# Reading the interface of a minibinder against an SCP2 domain

The target was an SCP2 domain-containing protein from Actinomycetes: MDPTLPLDLARLRAVLDGDPEFTLQARHLDTTIRVVIGETQSFRLVLRGGKVAEIDPVVTPFDSYDIQLAGSHEQWSALLAATPTAFYQDFYPAMLHHGFRIEGNMEMIMAYYPAIRRLGDLFRTVANDEVTA

The starting binder had 73 residues in three helices and their loops: EMEEEVTKLLREIVNILKEQAFGGKASEEPFRNFFRLIVPSGLESGEIDEDTQKYMEENEDKFVSLMMEILAE

Folding the sequences together gives this model.
Amino acid sequence: MDPTLPLDLARLRAVLDGDPEFTLQARHLDTTIRVVIGETQSFRLVLRGGKVAEIDPVVTPFDSYDIQLAGSHEQWSALLAATPTAFYQDFYPAMLHHGFRIEGNMEMIMAYYPAIRRLGDLFRTVANDEVTA
Amino acid sequence: EMEEEVTKLLREIVNILKEQAFGGKASEEPFRNFFRLIVPSGLESGEIDEDTQKYMEENEDKFVSLMMEILAE
């Protein structure tokens, strides 16, 4: 069983709601993003007006989503590393070279890719902030 | 030669998305927004070098149109 990756959801909400660039890029993005990490970790992120409306660790197969970011534990570990290895700097290179999955509504994914890119940066920030000296 | 390499890259990206995303044609603005992130993210990851970045940025309209054509295939 793979260990849970350090994406604390309360911290993630605080970081997303506090990031001016994400708020700007997502200001017109009303969406549900499903995040799937291997077989054991998932959550659902609901965005309204550039802010987190809901973040929920329980995901069922019947829950709708507009965008899904899905990969193995290994792929997510590499995406979240403070210094990502080759082609893990962003979701699309990981999709192209490692089989990471960007799924959902095509027009929404393309139109709001700047927000998706920033989301990945902030995921990485949260994953590496839990190590406090 | 550079045009062929960029075309191959964009075709690969769009074709993978076609297999895992759903929806009909997107309008031009979504493709332009995506294209403008392909370049800097590609430079950061090593997918695109500086000469290719310049070429892509100088030919944005052509490559946005190309991606729209690939999606419609």
């Amino acid at each position: 069983m793979d260990p849970t990756l350090p994406l604390d959801l309360a911290r993630l909400r605080a970081v997303l709601d506090g990031d001016p660039e994400f708020t700007l890029q997502a200001r017109h993005l009303d969406t549900t993003i499903r995040v799937v990490i291997g077989e054991t970790q998932s959550f659902r992120l609901v965005l309204r007006g550039g802010k987190v409306a809901e973040i929920d660790p329980v995901v069922t197969p019947f829950d709708s989503y507009d965008i899904q970011l899905a990969g193995s534990h290994e792929q997510w570990s590499a995406l979240l590393a403070a210094t990502p290895t080759a082609f893990y700097q962003d979701f699309y290179p990981a999709m192209l070279h490692h089989g990471f999955r960007i799924e959902g509504n095509m027009e929404m994914i393309m139109a709001y890719y700047p927000a998706i890119r920033r989301l990945g940066d902030l995921f990485r920030t949260v994953a590496n902030d839990e190590v406090t000296a | 030669e550079m045009e062929e390499e960029v075309t191959k890259l964009l075709r690969e990206i769009v074709n993978i998305l076609k297999e895992q995303a759903f929806g009909g044609k997107a309008s031009e603005e979504p493709f332009r927004n995506f294209f403008r992130l392909i370049v800097p993210s590609g430079l950061e990851s090593g997918e695109i070098d500086e000469d290719t970045q310049k070429y892509m940025e100088e030919n944005e309209d052509k490559f946005v149109s190309l991606m729209m054509e690939i999606l419609a295939e």

The site on the target was largely hydrophobic, formed by the helical residues Tyr92, Met95, Leu96, Met106, Met110 and Tyr113 and the strand residue Ile102. Target Asp90, Glu107 and Arg117 added charges. The binder covered this surface mainly with its first two helices and adjoining loops.

All structures and binding outcomes here were computed, not measured. Each variant was built on, and compared with, the best design so far, called the reference.

## 1. Pro30 to Ala

Set against the starting design, the Pro30 to Ala variant showed superior predicted binding and became the reference. In helix 2, alanine still touched target Met110 and Ala111 but left Glu107, which gained a hydrogen bond from the backbone of binder Ser27. Removing the rigid proline may have let the preceding loop settle.

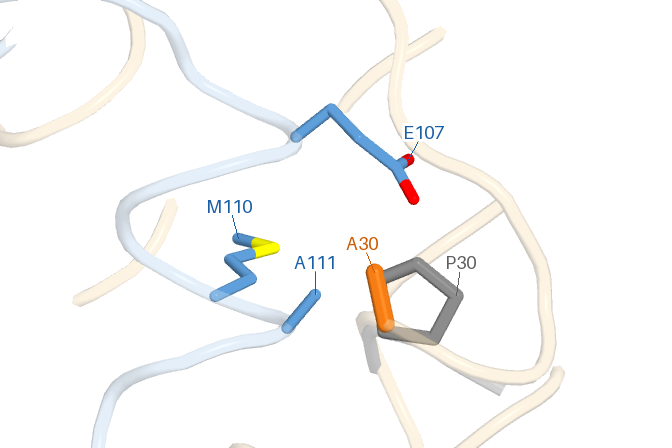
Pro30 to Ala, with the old side chain gray, the new one orange, and target Glu107, Met110 and Ala111 blue. Here and below, any dashes link polar atoms that lie close in one sampled model; the text counts only contacts that most of the models share.

## 2. Gly23 to Asn, Ser45 to Arg

With Gly23 to Asn and Ser45 to Arg, predicted binding went down. Loop position 23 only grazed target Met106 either way. In helix 2, Arg45 formed a salt bridge with target Asp90 but left Phe87, while binder Leu17 lost target Ile102 and Met106. The new charge pair apparently did not repay the lost packing.

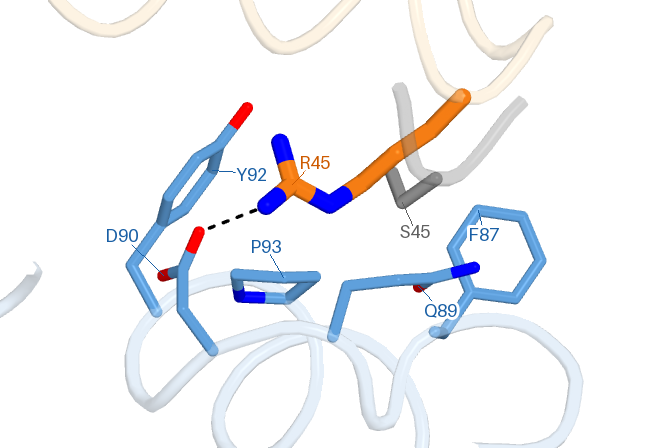
Ser45 to Arg near target Phe87, Gln89, Asp90 and Pro93.

## 3. Phe22 to Arg

Versus the reference, Phe22 to Arg was predicted to bind about equally well, and it was not kept. The loop phenylalanine had rested against target Tyr65, Asp66 and Gly104, whereas arginine only brushed Tyr65. This suggested that the ring's contacts were dispensable.

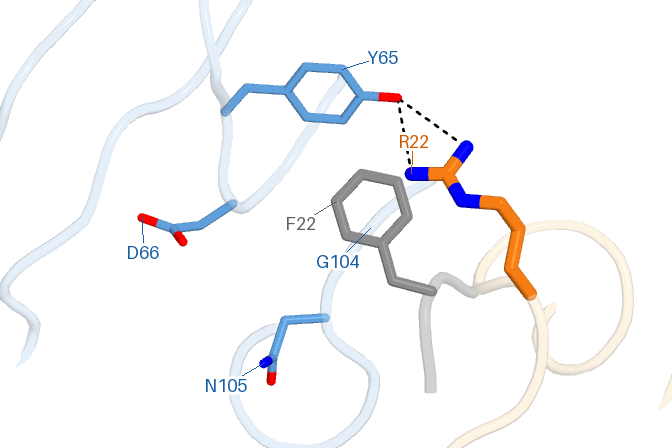
Phe22 to Arg beside target Tyr65, Asp66 and Gly104.

## 4. Gln20 to Leu

The binder bearing Gln20 to Leu was predicted to engage the target less tightly. In helix 1, glutamine had hydrogen-bonded to the backbone of target Ile102. Leucine lay along target Arg101, Ile102 and Glu103, but its hydrocarbon side chain could not supply that bond, a likely reason for the decline.

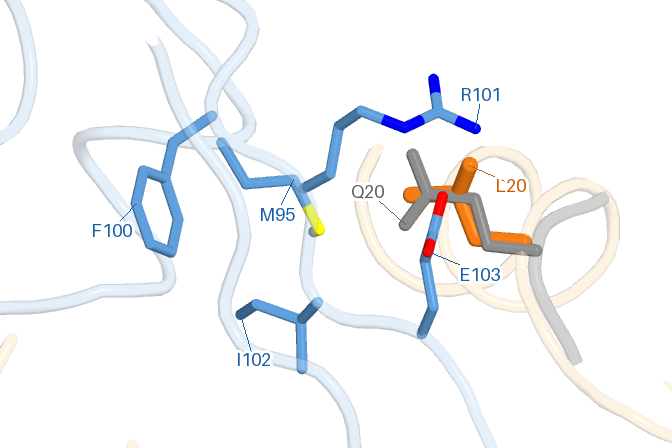
Gln20 to Leu against target Arg101, Ile102 and Glu103.

## 5. Ile38 to Glu, Glu44 to Asp

Once Ile38 to Glu and Glu44 to Asp were made in helix 2, modelled recognition deteriorated sharply. Glu38 lost isoleucine's packing and backbone hydrogen bond with target Tyr92. The shorter Asp44 kept the salt bridge to target Arg117 but no longer reached Gln89. A charge beside the aromatic patch was plausibly costly, though neither mutation was tested alone.

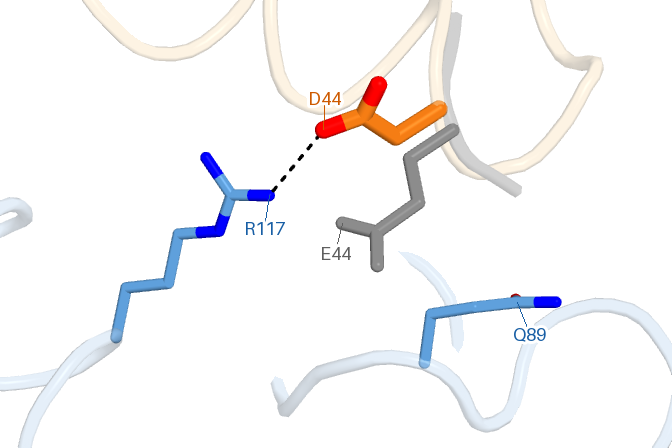
Glu44 to Asp with target Gln89 and Arg117.

## 6. Phe22 to Trp

With Phe22 to Trp included, the binder was predicted to underperform the reference by a wide margin. Tryptophan lost the packing on target Tyr65 and Asp66 and the backbone bond to Gly104. Arginine had shed similar contacts harmlessly, so the bulky, rigid indole may also have disturbed how the binder sat.

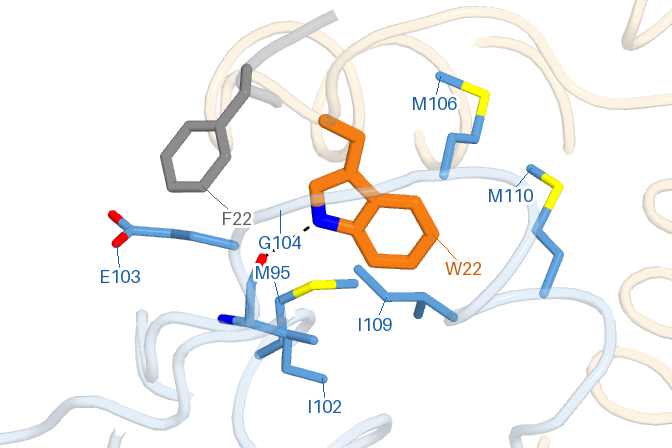
Phe22 to Trp near target Glu103, Gly104 and Met106, with the old binder laid onto the new pose.

## 7. Leu9 to Ile, Ala30 to Tyr

Set against the reference, the variant with Leu9 to Ile and Ala30 to Tyr had far inferior predicted binding. Leu9, in helix 1, had scarcely reached target Leu96, while Ala30 had sat against target Met110 and Ala111. Tyrosine may have been too large there, but the variant could not be placed reliably, leaving its contacts unknown.

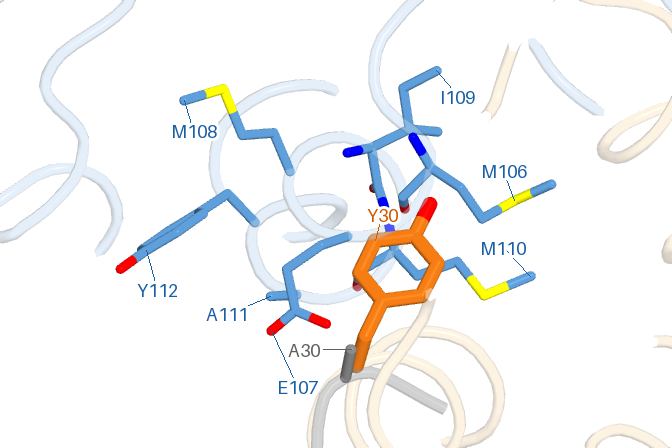
Ala30 to Tyr near target Glu107, Met110 and Ala111, with the variant laid onto the earlier design's pose.

## 8. Glu12 to Ile, Ala21 to Trp

With Glu12 to Ile and Ala21 to Trp, predicted binding fell steeply. Position 12, in helix 1, lost target Leu96. In the loop, Trp21 reached beyond target Met106 to Met95, Ile102, Ile109 and Met110, while binder Leu17 lost target Ile102 and Met106. Tryptophan may have competed for space that leucine already filled well.

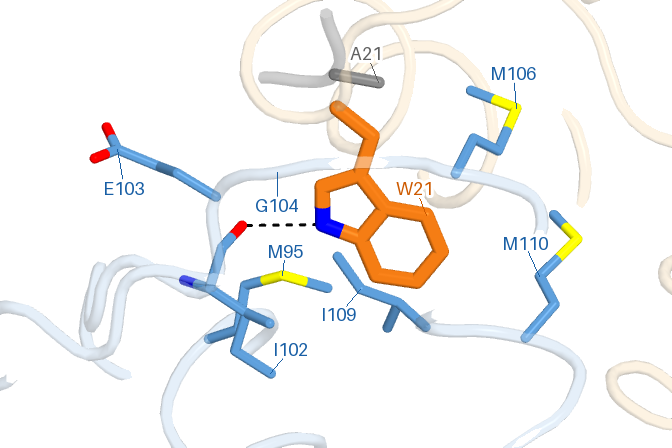
Ala21 to Trp among target Met95, Ile102, Met106 and Met110.

## 9. Phe22 to Arg, Phe31 to Val

Versus the reference, Phe22 to Arg with Phe31 to Val was predicted to bind better, and both were carried forward. Arg22 now hydrogen-bonded to the backbone of target Tyr65 and retained the backbone bond to Gly104. In helix 2, the smaller Val31 nearly withdrew from target Met110, which gained contact with binder Leu71 of helix 3. Since Arg22 alone had been neutral, the gain presumably came from Val31 or from the pairing.

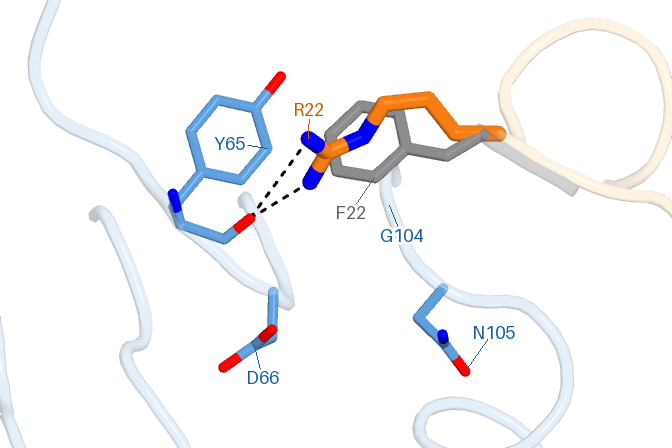
Phe22 to Arg beside target Tyr65, Asp66 and Gly104.

## 10. Glu47 to Phe

The binder bearing Glu47 to Phe was predicted to engage the target about as tightly as the reference, which stayed. This loop position traded a hydrogen bond with target His97 for packing against Tyr92, Pro93 and Leu96. The polar and hydrophobic options seemed of similar worth.

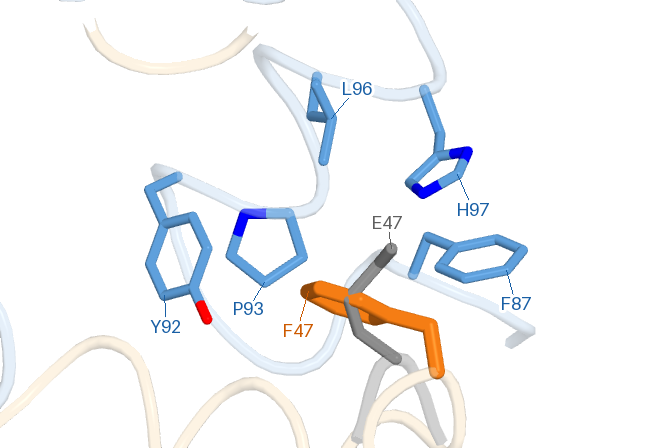
Glu47 to Phe among target Phe87, Tyr92, Pro93, Leu96 and His97.

## 11. Ala21 to Arg, Ala30 to Pro

When Ala21 to Arg and Ala30 to Pro were made, computed recognition deteriorated. Arg21 touched target Met106, as alanine had. Pro30 regained target Glu107, while binder Ser27 lost its hydrogen bonds to that residue. This mirrored variant 1 and pointed to proline, although arginine could have contributed.

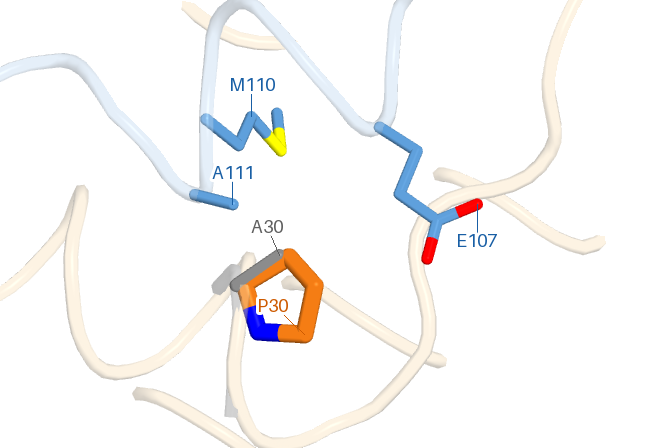
Ala30 to Pro beside target Glu107, Met110 and Ala111.

## 12. Ile16 to Lys

With Ile16 to Lys included, predicted binding tracked the reference closely, and the mutation was not kept. This helix 1 position lost target Leu96 but still met Met95, perhaps because lysine's methylene chain partly replaced isoleucine.

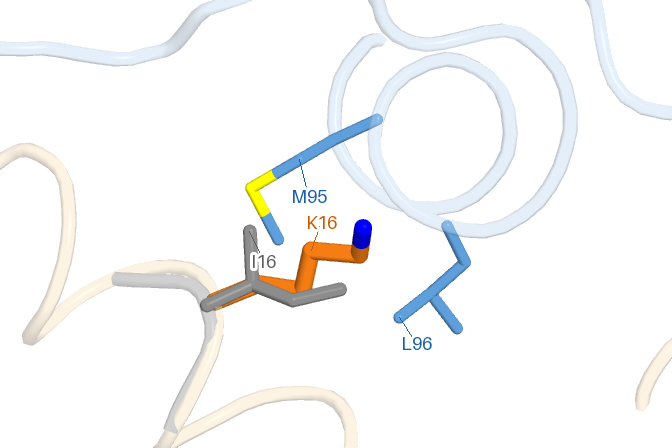
Ile16 to Lys against target Met95 and Leu96.

## 13. Ser27 to Arg, Asn33 to Val

The variant with Ser27 to Arg and Asn33 to Val was indistinguishable in predicted binding from the reference, which stayed. Arg27, in the loop, made a salt bridge with target Glu107. In helix 2, Val33 gave up a hydrogen bond to the backbone of target Ala111 and added contact with Pro114. Gains and losses may have cancelled.

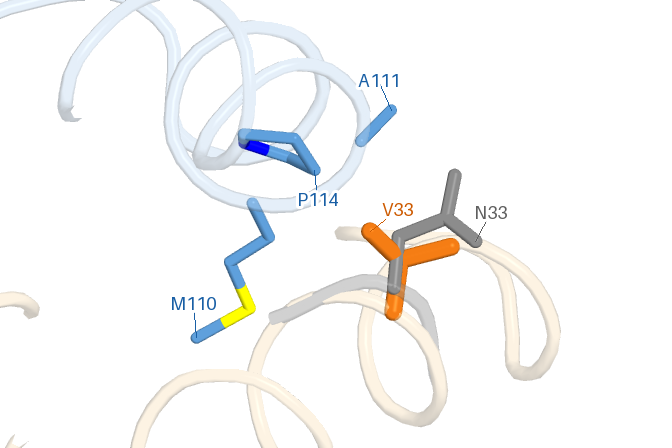
Asn33 to Val near target Met110, Ala111 and Pro114.

## 14. Leu17 to Tyr, Lys25 to Leu

With Leu17 to Tyr and Lys25 to Leu, predicted binding dropped greatly. In helix 1, Tyr17 kept target Met95, Ile102 and Met106 and added Ile109 and Met110, while loop position 25 stayed marginal. The contacts did not readily explain the drop, though a larger ring with a hydroxyl may have suited this hydrophobic pocket poorly.

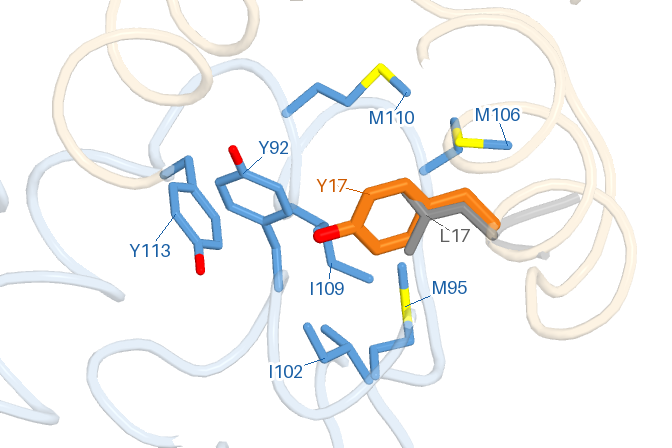
Leu17 to Tyr among target Met95, Ile102, Met106, Ile109 and Met110.

## 15. Glu1 to Ser, Leu37 to Ala

Versus the reference, Glu1 to Ser with Leu37 to Ala was predicted to bind better, and both were kept. The terminal residue had no stable target contact in either form. In helix 2, Ala37 retained target Tyr113 and Pro114 but released Arg117, which now met binder Pro40 and Ser41. A smaller side chain may have improved the fit, though its effect was not isolated.

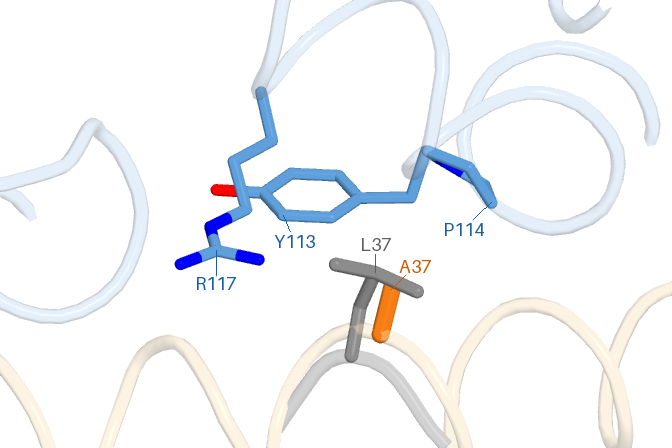
Leu37 to Ala beside target Tyr113, Pro114 and Arg117.

## 16. Gly42 to Pro, Glu47 to Lys

The binder bearing Gly42 to Pro and Glu47 to Lys was predicted to engage the target less tightly. Pro42 lost glycine's backbone hydrogen bond to target Tyr92, Lys47 lost the bond to target His97, and binder Ser41 parted from target Asp90. Proline, lacking a backbone NH, may have distorted helix 2.

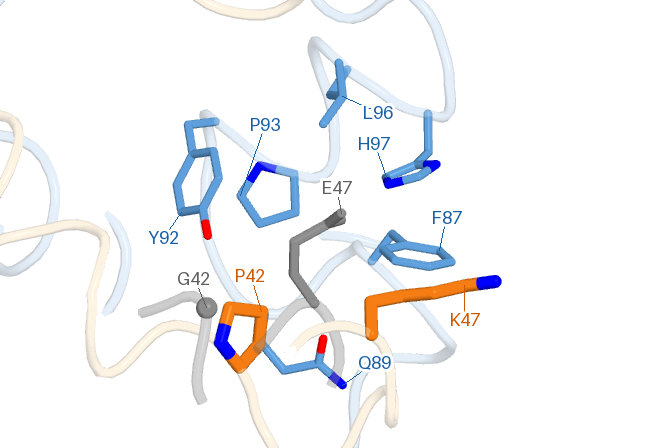
Gly42 to Pro and Glu47 to Lys near target Phe87, Tyr92 and His97.

## What this target wants from a binder

Variant 15 was the best overall and was predicted to bind far better than the start. It carried Glu1 to Ser, Phe22 to Arg, Pro30 to Ala, Phe31 to Val and Leu37 to Ala.

Its sequence was: SMEEEVTKLLREIVNILKEQARGGKASEEAVRNFFRAIVPSGLESGEIDEDTQKYMEENEDKFVSLMMEILAE

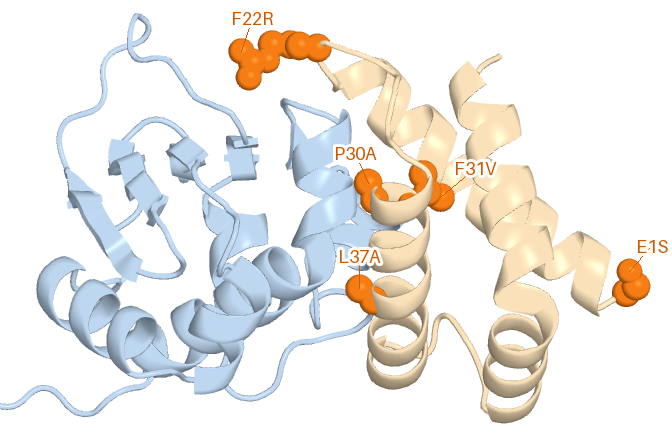
The final complex, with the target pale blue, the binder pale orange, and side chains that differ from the start as orange spheres.

The predictions favored a hydrophobic binder face of Ile13, Leu17, Phe34 and Ile38 over target Tyr92, Met95, Met106 and Met110. Around it they favored polar links: binder Gln20 and Arg22 to the target backbone, and binder Ser27, Ser41 and Glu44 to target Glu107, Asp90 and Arg117, respectively. Small side chains fared well, namely alanine at binder position 30 and, within paired mutations, valine at 31 and alanine at 37. Binder positions 16 and 47 tolerated lysine and phenylalanine, respectively.

In the binder, the predictions disfavored leucine at 20, tryptophan at 22 and proline at 30. Paired mutations argued, less certainly, against large aromatics at 17, 21 and 30, a charge at 38, proline at 42 and arginine at 45. Overall, they favored a close fit with intact backbone hydrogen bonds over added bulk.